# Nanobody variants against a bacterial cyclase

The target was a bacterial cyclase, or possibly one domain of it, and the binder was a 126-residue nanobody (VHH). Residues are numbered sequentially along each chain, without an antibody numbering scheme.

Target sequence: MATAIIEHWLEDYDRWLKVYTEHGPARVAAGMAGATVNQDVNDPNHAYVIKKDADLAAFKAFMDNPELKELMQAAGVKDIRVHIIGEGSVHDG

Starting nanobody: QVQLVESGGGSVQAGGSLRLSCAASGNTDSILSMGWFRQAPGKEREGVAALNTIDGETYYADSVKGRFTVSLDNAKNTVYLQMNSLKPEDTALYYCAADNYFSFKVRLGPDDYDYWGQGTQVTVSA

Predicted structure:
């Protein structure tokens, strides 16, 4: 289990969000549901999709889906960057 | 942290073939792009071939189109460079590169990649 962070650079956030929301069932089926979507405070078309407790095998299978390119193009995704990091811990302060 | 290890370099006569391999290890689930670069003595490092994992698209420098083929074995996290019809000007140190970034634009610049192998030598004699 890990935290996956996927930066998206988008043509238009609202268009992307419609596509993202419409394909929610596919994320549920792939075990990739429950991510938060966060926009950069200075660039509304730069979004961070953050999935805690990601199963890395499921993540890899989801990213290897041959239809992903067409989905990203339809949603207006220009670029993405992926970070795979350990799960967080909570510290007082 | 991603580690890249190249293999398959060597010496060959002009017209011959070699196949390079680059095995990735470490945080490989974040890798979205892989490519091959080369550097001949006295020259700058140049992009040879690249591919991305999202759509499997491949890109080639004009000097190698039709002769070189890049491919990916995703299950082994290994990228290959099949080099056919080799010429003396293909003599260089060949580097594997990888990155966690995807774009629909061609990415054959060395500044586009964060992770690098140590290189494998290819020598093509006349």
């Amino acid at each position: 289990m890990a935290t996956a962070i996927i930066e998206h650079w988008l043509e238009d956030y609202d268009r992307w969000l419609k596509v993202y929301t419409e394909h929610g069932p596919a994320r549920v089926a792939a075990g990739m549901a429950g991510a938060t979507v966060n926009q950069d405070v200075n660039d509304p078309n730069h979004a961070y999709v953050i999935k805690k407790d990601a199963d890395l095998a499921a993540f890899k299978a989801f990213m290897d889906n041959p239809e992903l390119k067409e989905l990203m193009q339809a949603a207006g995704v220009k670029d993405i960057r992926v970070h795979i990091i350990g799960e967080g811990s909570v510290h007082d302060g | 942290q991603v580690q890249l290890v190249e293999s398959g370099g060597g010496s060959v006569q002009a017209g011959g073939s070699l196949r390079l391999s680059c095995a990735a290890s470490g945080n490989t689930d974040s890798i979205l792009s892989m490519g091959w670069f080369r550097q001949a003595p006295g020259k700058e490092r140049e992009g040879v071939a690249a591919l991305n994992t999202i759509d499997g698209e491949t890109y080639y420098a004009d000097s190698v189109k039709g002769r070189f083929t890049v491919s990916l074995d995703n299950a082994k996290n290994t990228v290959y460079l099949q080099m056919n019809s080799l010429k003396p000007e293909d003599t260089a140190l060949y580097y594997c590169a990888a990155d966690n970034y995807f774009s629909f634009k061609v990415r054959l610049g060395p500044d586009d990649y964060d992770y690098w192998g140590q290189g494998t030598q290819v020598t093509v004699s006349a």

All structures and binding effects here were computed and would need to be confirmed by experiment.

In the starting design, CDR3 lay along a target strand, with binder N100 and F102 making backbone hydrogen bonds to target V82 and I80. Binder Y101 packed against target W9, D79 and R81, and binder F104 against the helical residues K69, M72 and Q73. CDR1 touched target I80, V82 and I84. In CDR2, I54 rested on target L68 and K69, while D55 and E57 formed salt bridges with K69.

Each variant was built on and compared with the reference, the best design up to that point. Edits always refer to the nanobody.

## 1. K105L

K105L was predicted to be strongly deleterious. Neither lysine nor leucine held a steady target contact at this CDR3 position, so direct contacts did not explain the result. The effect may have been indirect, as binder I54 left target L68 and K69, and binder F102 left M72. The starting design remained the reference.

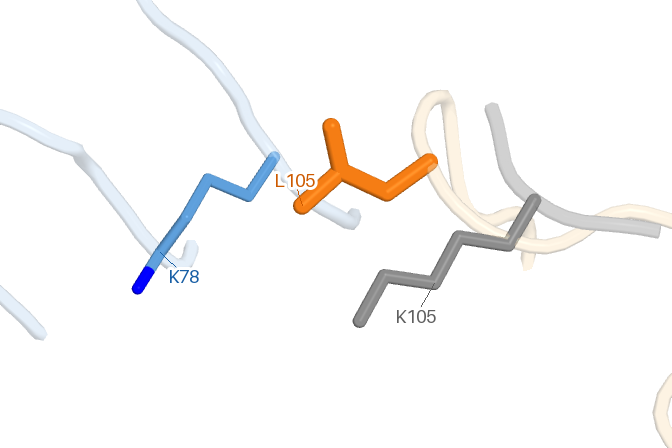
K105L near target K78, with the old side chain gray, the new one orange and target residues blue. These views use one predicted model apiece and draw its polar contacts as dashes; only those that persist from model to model count as bonds in the text.

## 2. F102I

With F102I, the modelled interface deteriorated sharply. Phenylalanine had packed on target M72 and I80 and paired with the I80 backbone. Isoleucine packed and paired with V82 instead, in a shifted pose that cost CDR1 several contacts. The smaller, β-branched side chain probably could not hold the loop in its original register.

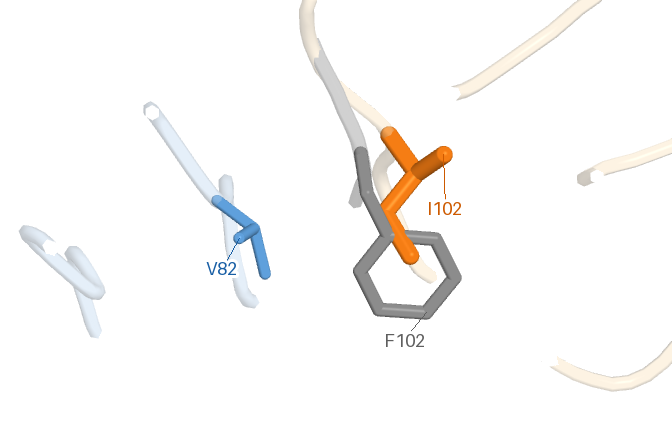
F102I beside target V82, with the old binder laid onto the new pose.

## 3. D29N, L32R, D55N and F102G

This variant ranked far lower and had no reliable pose. Binder D29 had only grazed the target, but L32R put a charge where leucine had met target I80 and V82, D55N removed the charge pairing with K69, and F102G deleted a packed ring. Any of these could have contributed.

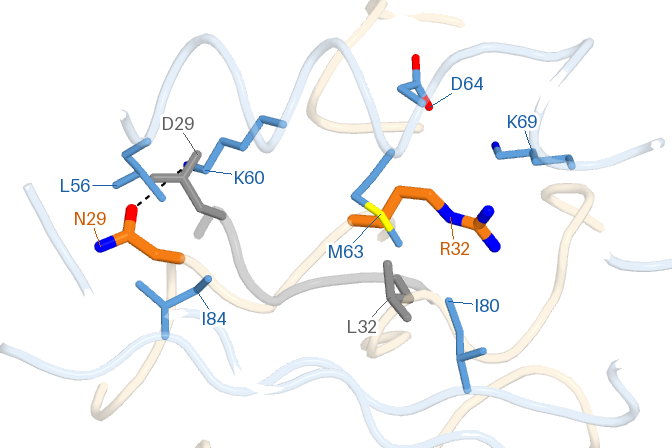
D29N and L32R with target L56, K60, M63, D64, K69, I80 and I84.

## 4. D29E and K105L

Predicted affinity decreased steeply with D29E and K105L. Binder E29 gained a backbone hydrogen bond to target K60, and L105 brushed D79. Binder I54 and F102 lost the same packing as with K105L alone, suggesting that the leucine again caused the decline.

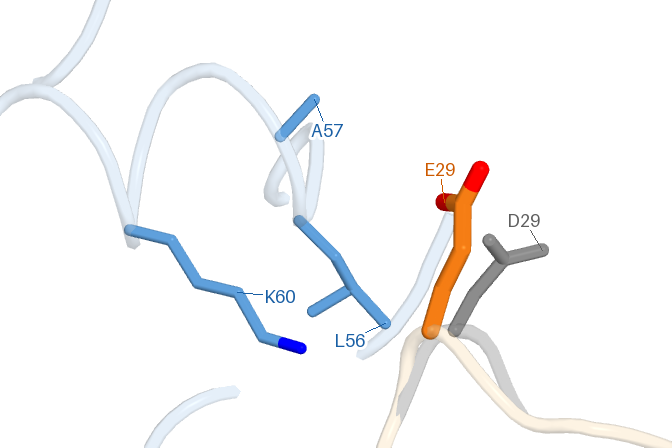
D29E with target L56, A57 and K60, the old binder laid onto the new pose.

## 5. L32F and Y101E

Together, L32F and Y101E were predicted to be highly deleterious, and the binder could not be placed with confidence. Glutamate replaced a ring that had packed on target W9, D79 and R81, and brought negative charge toward D79. Phenylalanine may also have crowded the space leucine filled against I80 and V82. The effects could not be separated.

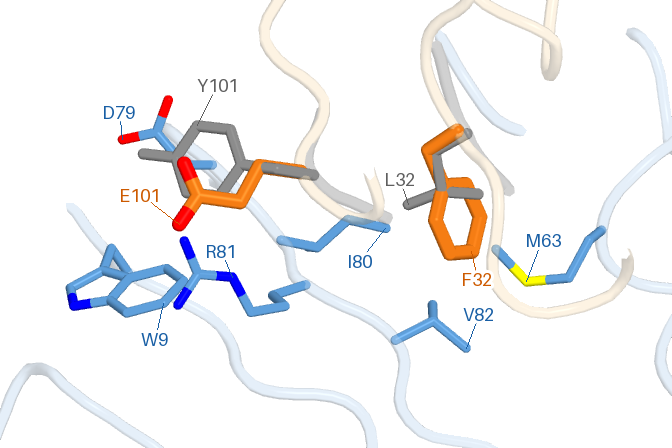
Y101E and L32F laid onto the earlier pose, with target W9, M63 and D79 to V82.

## 6. S30T, D55N, S103T and F104Y

These edits ranked far below the reference, leaving the pose uncertain. Though chemically modest, each altered a contact residue: binder S30 had touched target V82, D55 had paired with K69, S103 had hydrogen-bonded to D79, and F104 had packed on the helix. No single edit could be blamed.

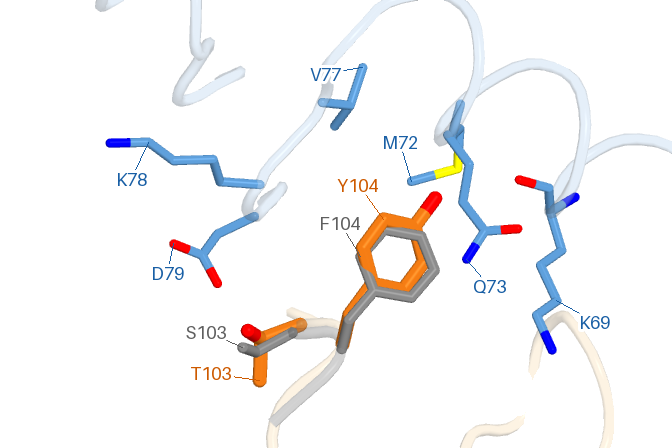
F104Y and S103T laid onto the earlier pose, with target K69, M72, Q73 and V77 to D79.

## 7. S30E and K105L

The modelled interface deteriorated greatly with S30E and K105L. Binder E30 kept serine's packing on target V82 and added a hydrogen bond to the I84 backbone, while L105 made no lasting contact. The I54 and F102 losses seen with K105L alone recurred, so the leucine may have masked any local gain.

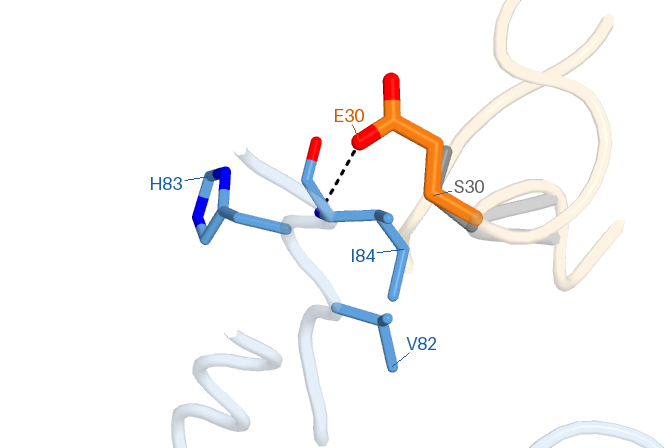
S30E beside target V82, H83 and I84.

## 8. S103G

S103G ranked lower. Serine had hydrogen-bonded to target D79, whereas glycine only skimmed D79 and I80. Binder I54 and D55 also lost their packing on target K69. Added loop flexibility may have mattered more than the missing hydrogen bond.

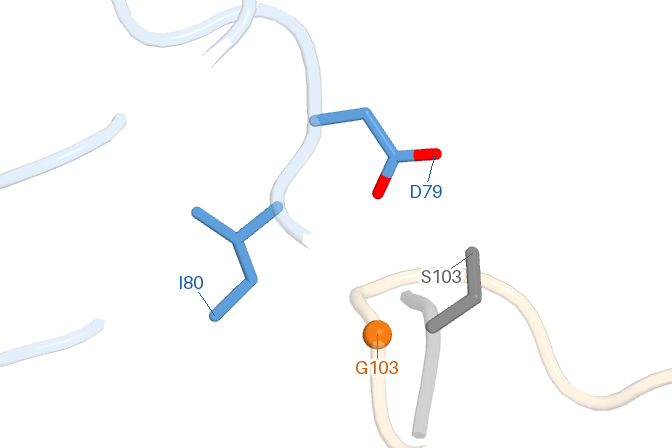
S103G with target D79 and I80, the old binder laid onto the new pose.

## 9. D55W

D55W caused a large decrease in predicted affinity. Tryptophan gave up the salt bridge to target K69, though it packed on K69 and M63 and hydrogen-bonded to the M63 backbone. The pose moved, and binder N27 and S30 lost their contacts with the strand. Accommodating the bulky ring probably cost more than it gained.

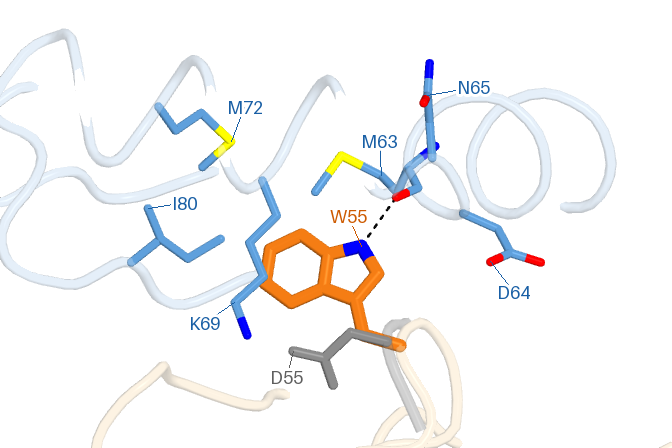
D55W with target M63, D64, N65, K69, M72 and I80, the old binder laid onto the new pose.

## 10. I54V and F102Y

The pair I54V and F102Y ranked much lower. The shorter valine packed on target M63 instead of L68 and K69. Tyrosine retained the packing and backbone bond with I80 but no longer met M72. Either edit might have loosened the fit against the helix.

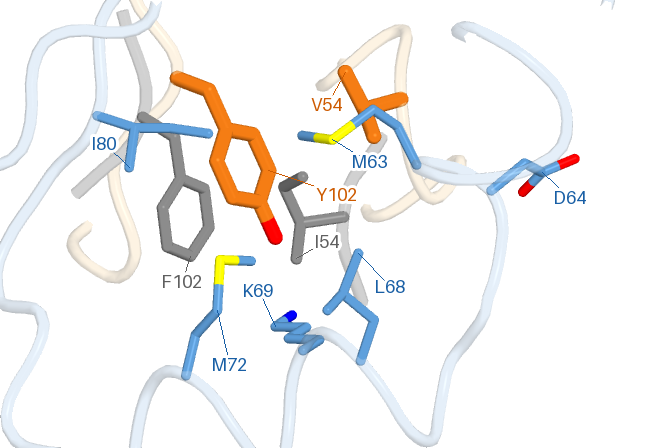
F102Y and I54V with target M63, D64, L68, K69, M72 and I80.

## 11. Y101R and F102Y

Y101R with F102Y was predicted to be severely deleterious. Arginine lost tyrosine's contacts with target W9 and D79 and set its positive charge near R81. Binder Y102 preserved the M72 and I80 contacts here, making position 101 the likelier cause, although it was not tested alone.

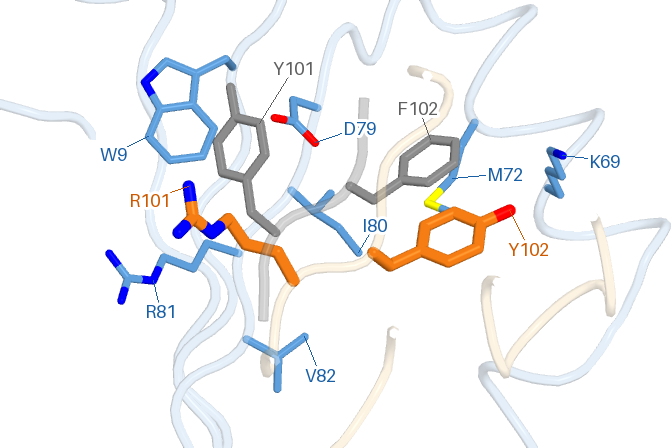
F102Y and Y101R with target W9, K69, M72 and D79 to V82.

## 12. N100Y

N100Y ranked far lower, with no dependable pose. Asparagine had packed on target R81 and V82 and supplemented the strand pairing with a side-chain hydrogen bond to the V82 backbone. Tyrosine was probably too large to do the same. The reference was still the starting design.

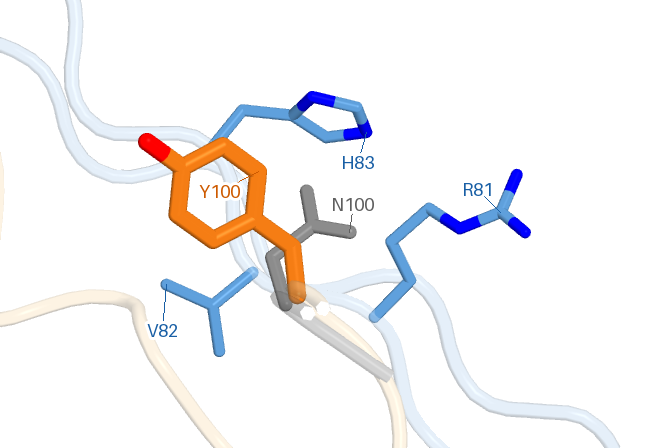
N100Y laid onto the earlier pose, with target R81, V82 and H83.

## 13. D29E and S30E

The modelled interface improved with D29E and S30E. Where aspartate had made only glancing contact, binder E29 packed on target L56 and I84. Binder E30 stayed on V82 and hydrogen-bonded to the I84 backbone. The longer side chains apparently extended CDR1's reach, even though binder S103 lost its bond to D79. Both edits entered the reference, with their separate contributions unknown.

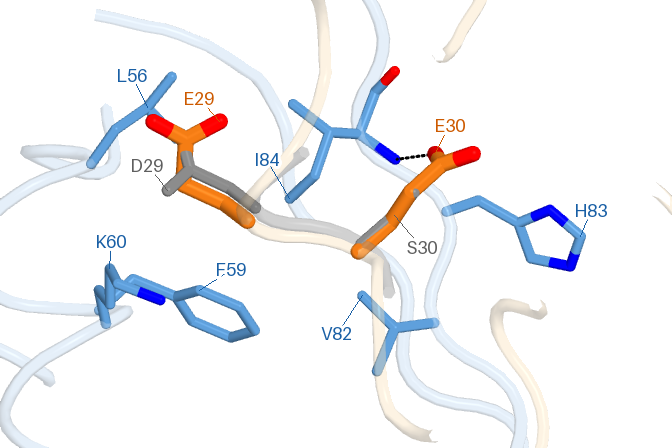
D29E and S30E with target L56, F59, K60, V82, H83 and I84.

## 14. N27V

N27V was predicted to be beneficial. In the updated reference, binder N27 made little contact with target I84, whereas valine packed against it. A small hydrophobic side chain plausibly suited this isoleucine better than an amide with no steady partner. The edit was carried forward.

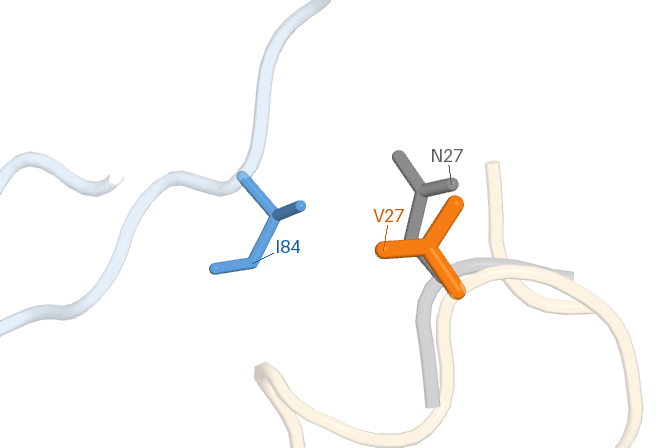
N27V beside target I84.

## 15. N52S, D99S, V106K and D114Q

Predicted affinity increased with this set. None of the original residues held a steady target contact, and of their replacements only Q114 grazed the target, at R81. Elsewhere, binder N100 gained a hydrogen bond to R81 and S103 regained its bond to D79, while I54 left K69 and F102 left M72. The benefit was presumably indirect and could not be assigned to one edit. The variant became the reference.

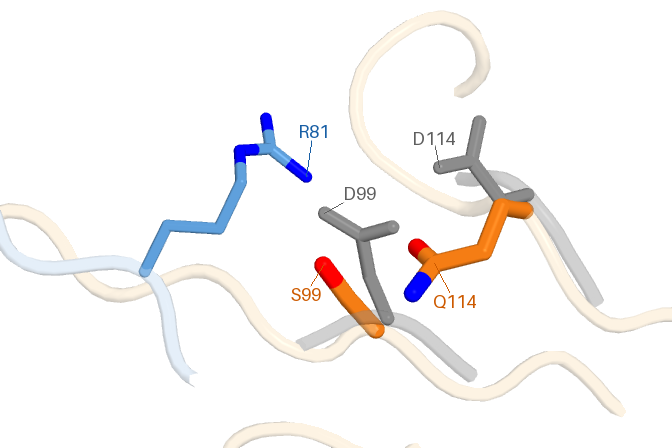
D114Q and D99S near target R81.

## 16. E30S, N100D, Y101K and F102Y

This combination ranked far lower. Binder S30 lost glutamate's bond to target I84. Binder D100 formed a salt bridge with R81 but lost the side-chain bond to V82. Binder K101 no longer contacted W9 or D79, and Y102 kept only its backbone bond to I80. These losses seemingly outweighed the new charge pairing, and the reference stood.

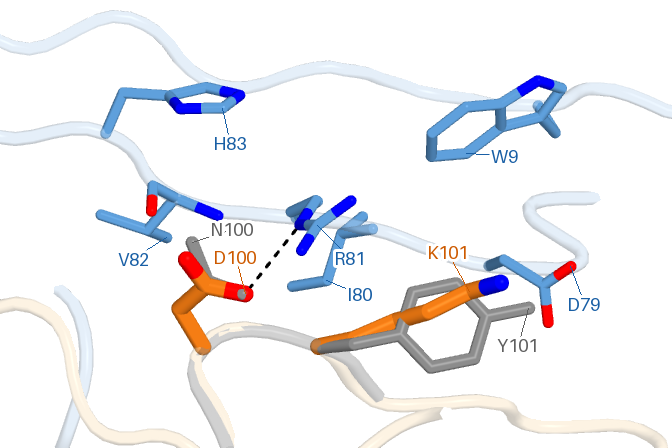
N100D and Y101K with target W9 and D79 to H83.

## The resulting design

Variant 15 was the best overall, ranking far above the start with a confidently modelled interface. It carried N27V, D29E, S30E, N52S, D99S, V106K and D114Q.

Final nanobody: QVQLVESGGGSVQAGGSLRLSCAASGVTEEILSMGWFRQAPGKEREGVAALSTIDGETYYADSVKGRFTVSLDNAKNTVYLQMNSLKPEDTALYYCAASNYFSFKKRLGPDDYQYWGQGTQVTVSA

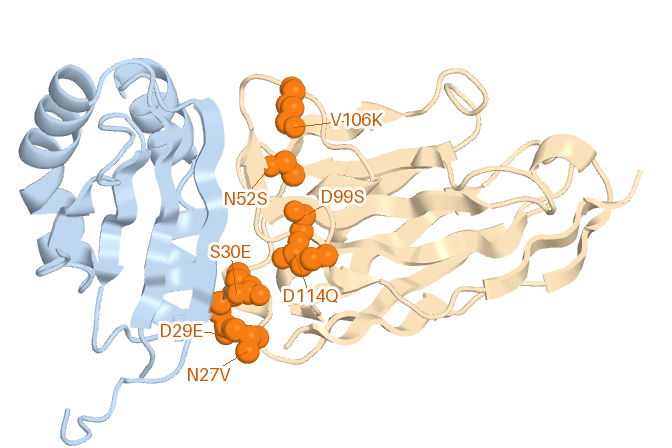
The final complex, with the target pale blue, the binder pale orange and side chains that differ from the start as orange spheres.

## What this target wants from a binder

The predictions favored a CDR3 paired backbone to backbone with target K78, I80 and V82. That loop did best with a compact amide at 100, tyrosine at 101 against target W9, D79 and R81, phenylalanine at 102 on I80, and serine at 103 near D79. Binder F104 covered target K69, M72, Q73 and V77. Binder K105, initially without a partner, ended up packing on target K78 and forming a salt bridge with E11.

In CDR1, the models preferred valine at 27 against target I84, and glutamates at 29 and 30 reaching L56, V82 and the I84 backbone, with L32 retained on I80 and V82. Binder I54 and D55 rested on target M72 and K69, and framework N74 hydrogen-bonded to D64.

The predictions argued against bulky aromatics at 55 or 100, isoleucine at 102, glycine at 103 and leucine at 105. Charged residues at 101 and tyrosine at 102 also fared poorly, though only in combination with other edits. The favored route was to preserve the CDR3 residues on the strand and refine their surroundings.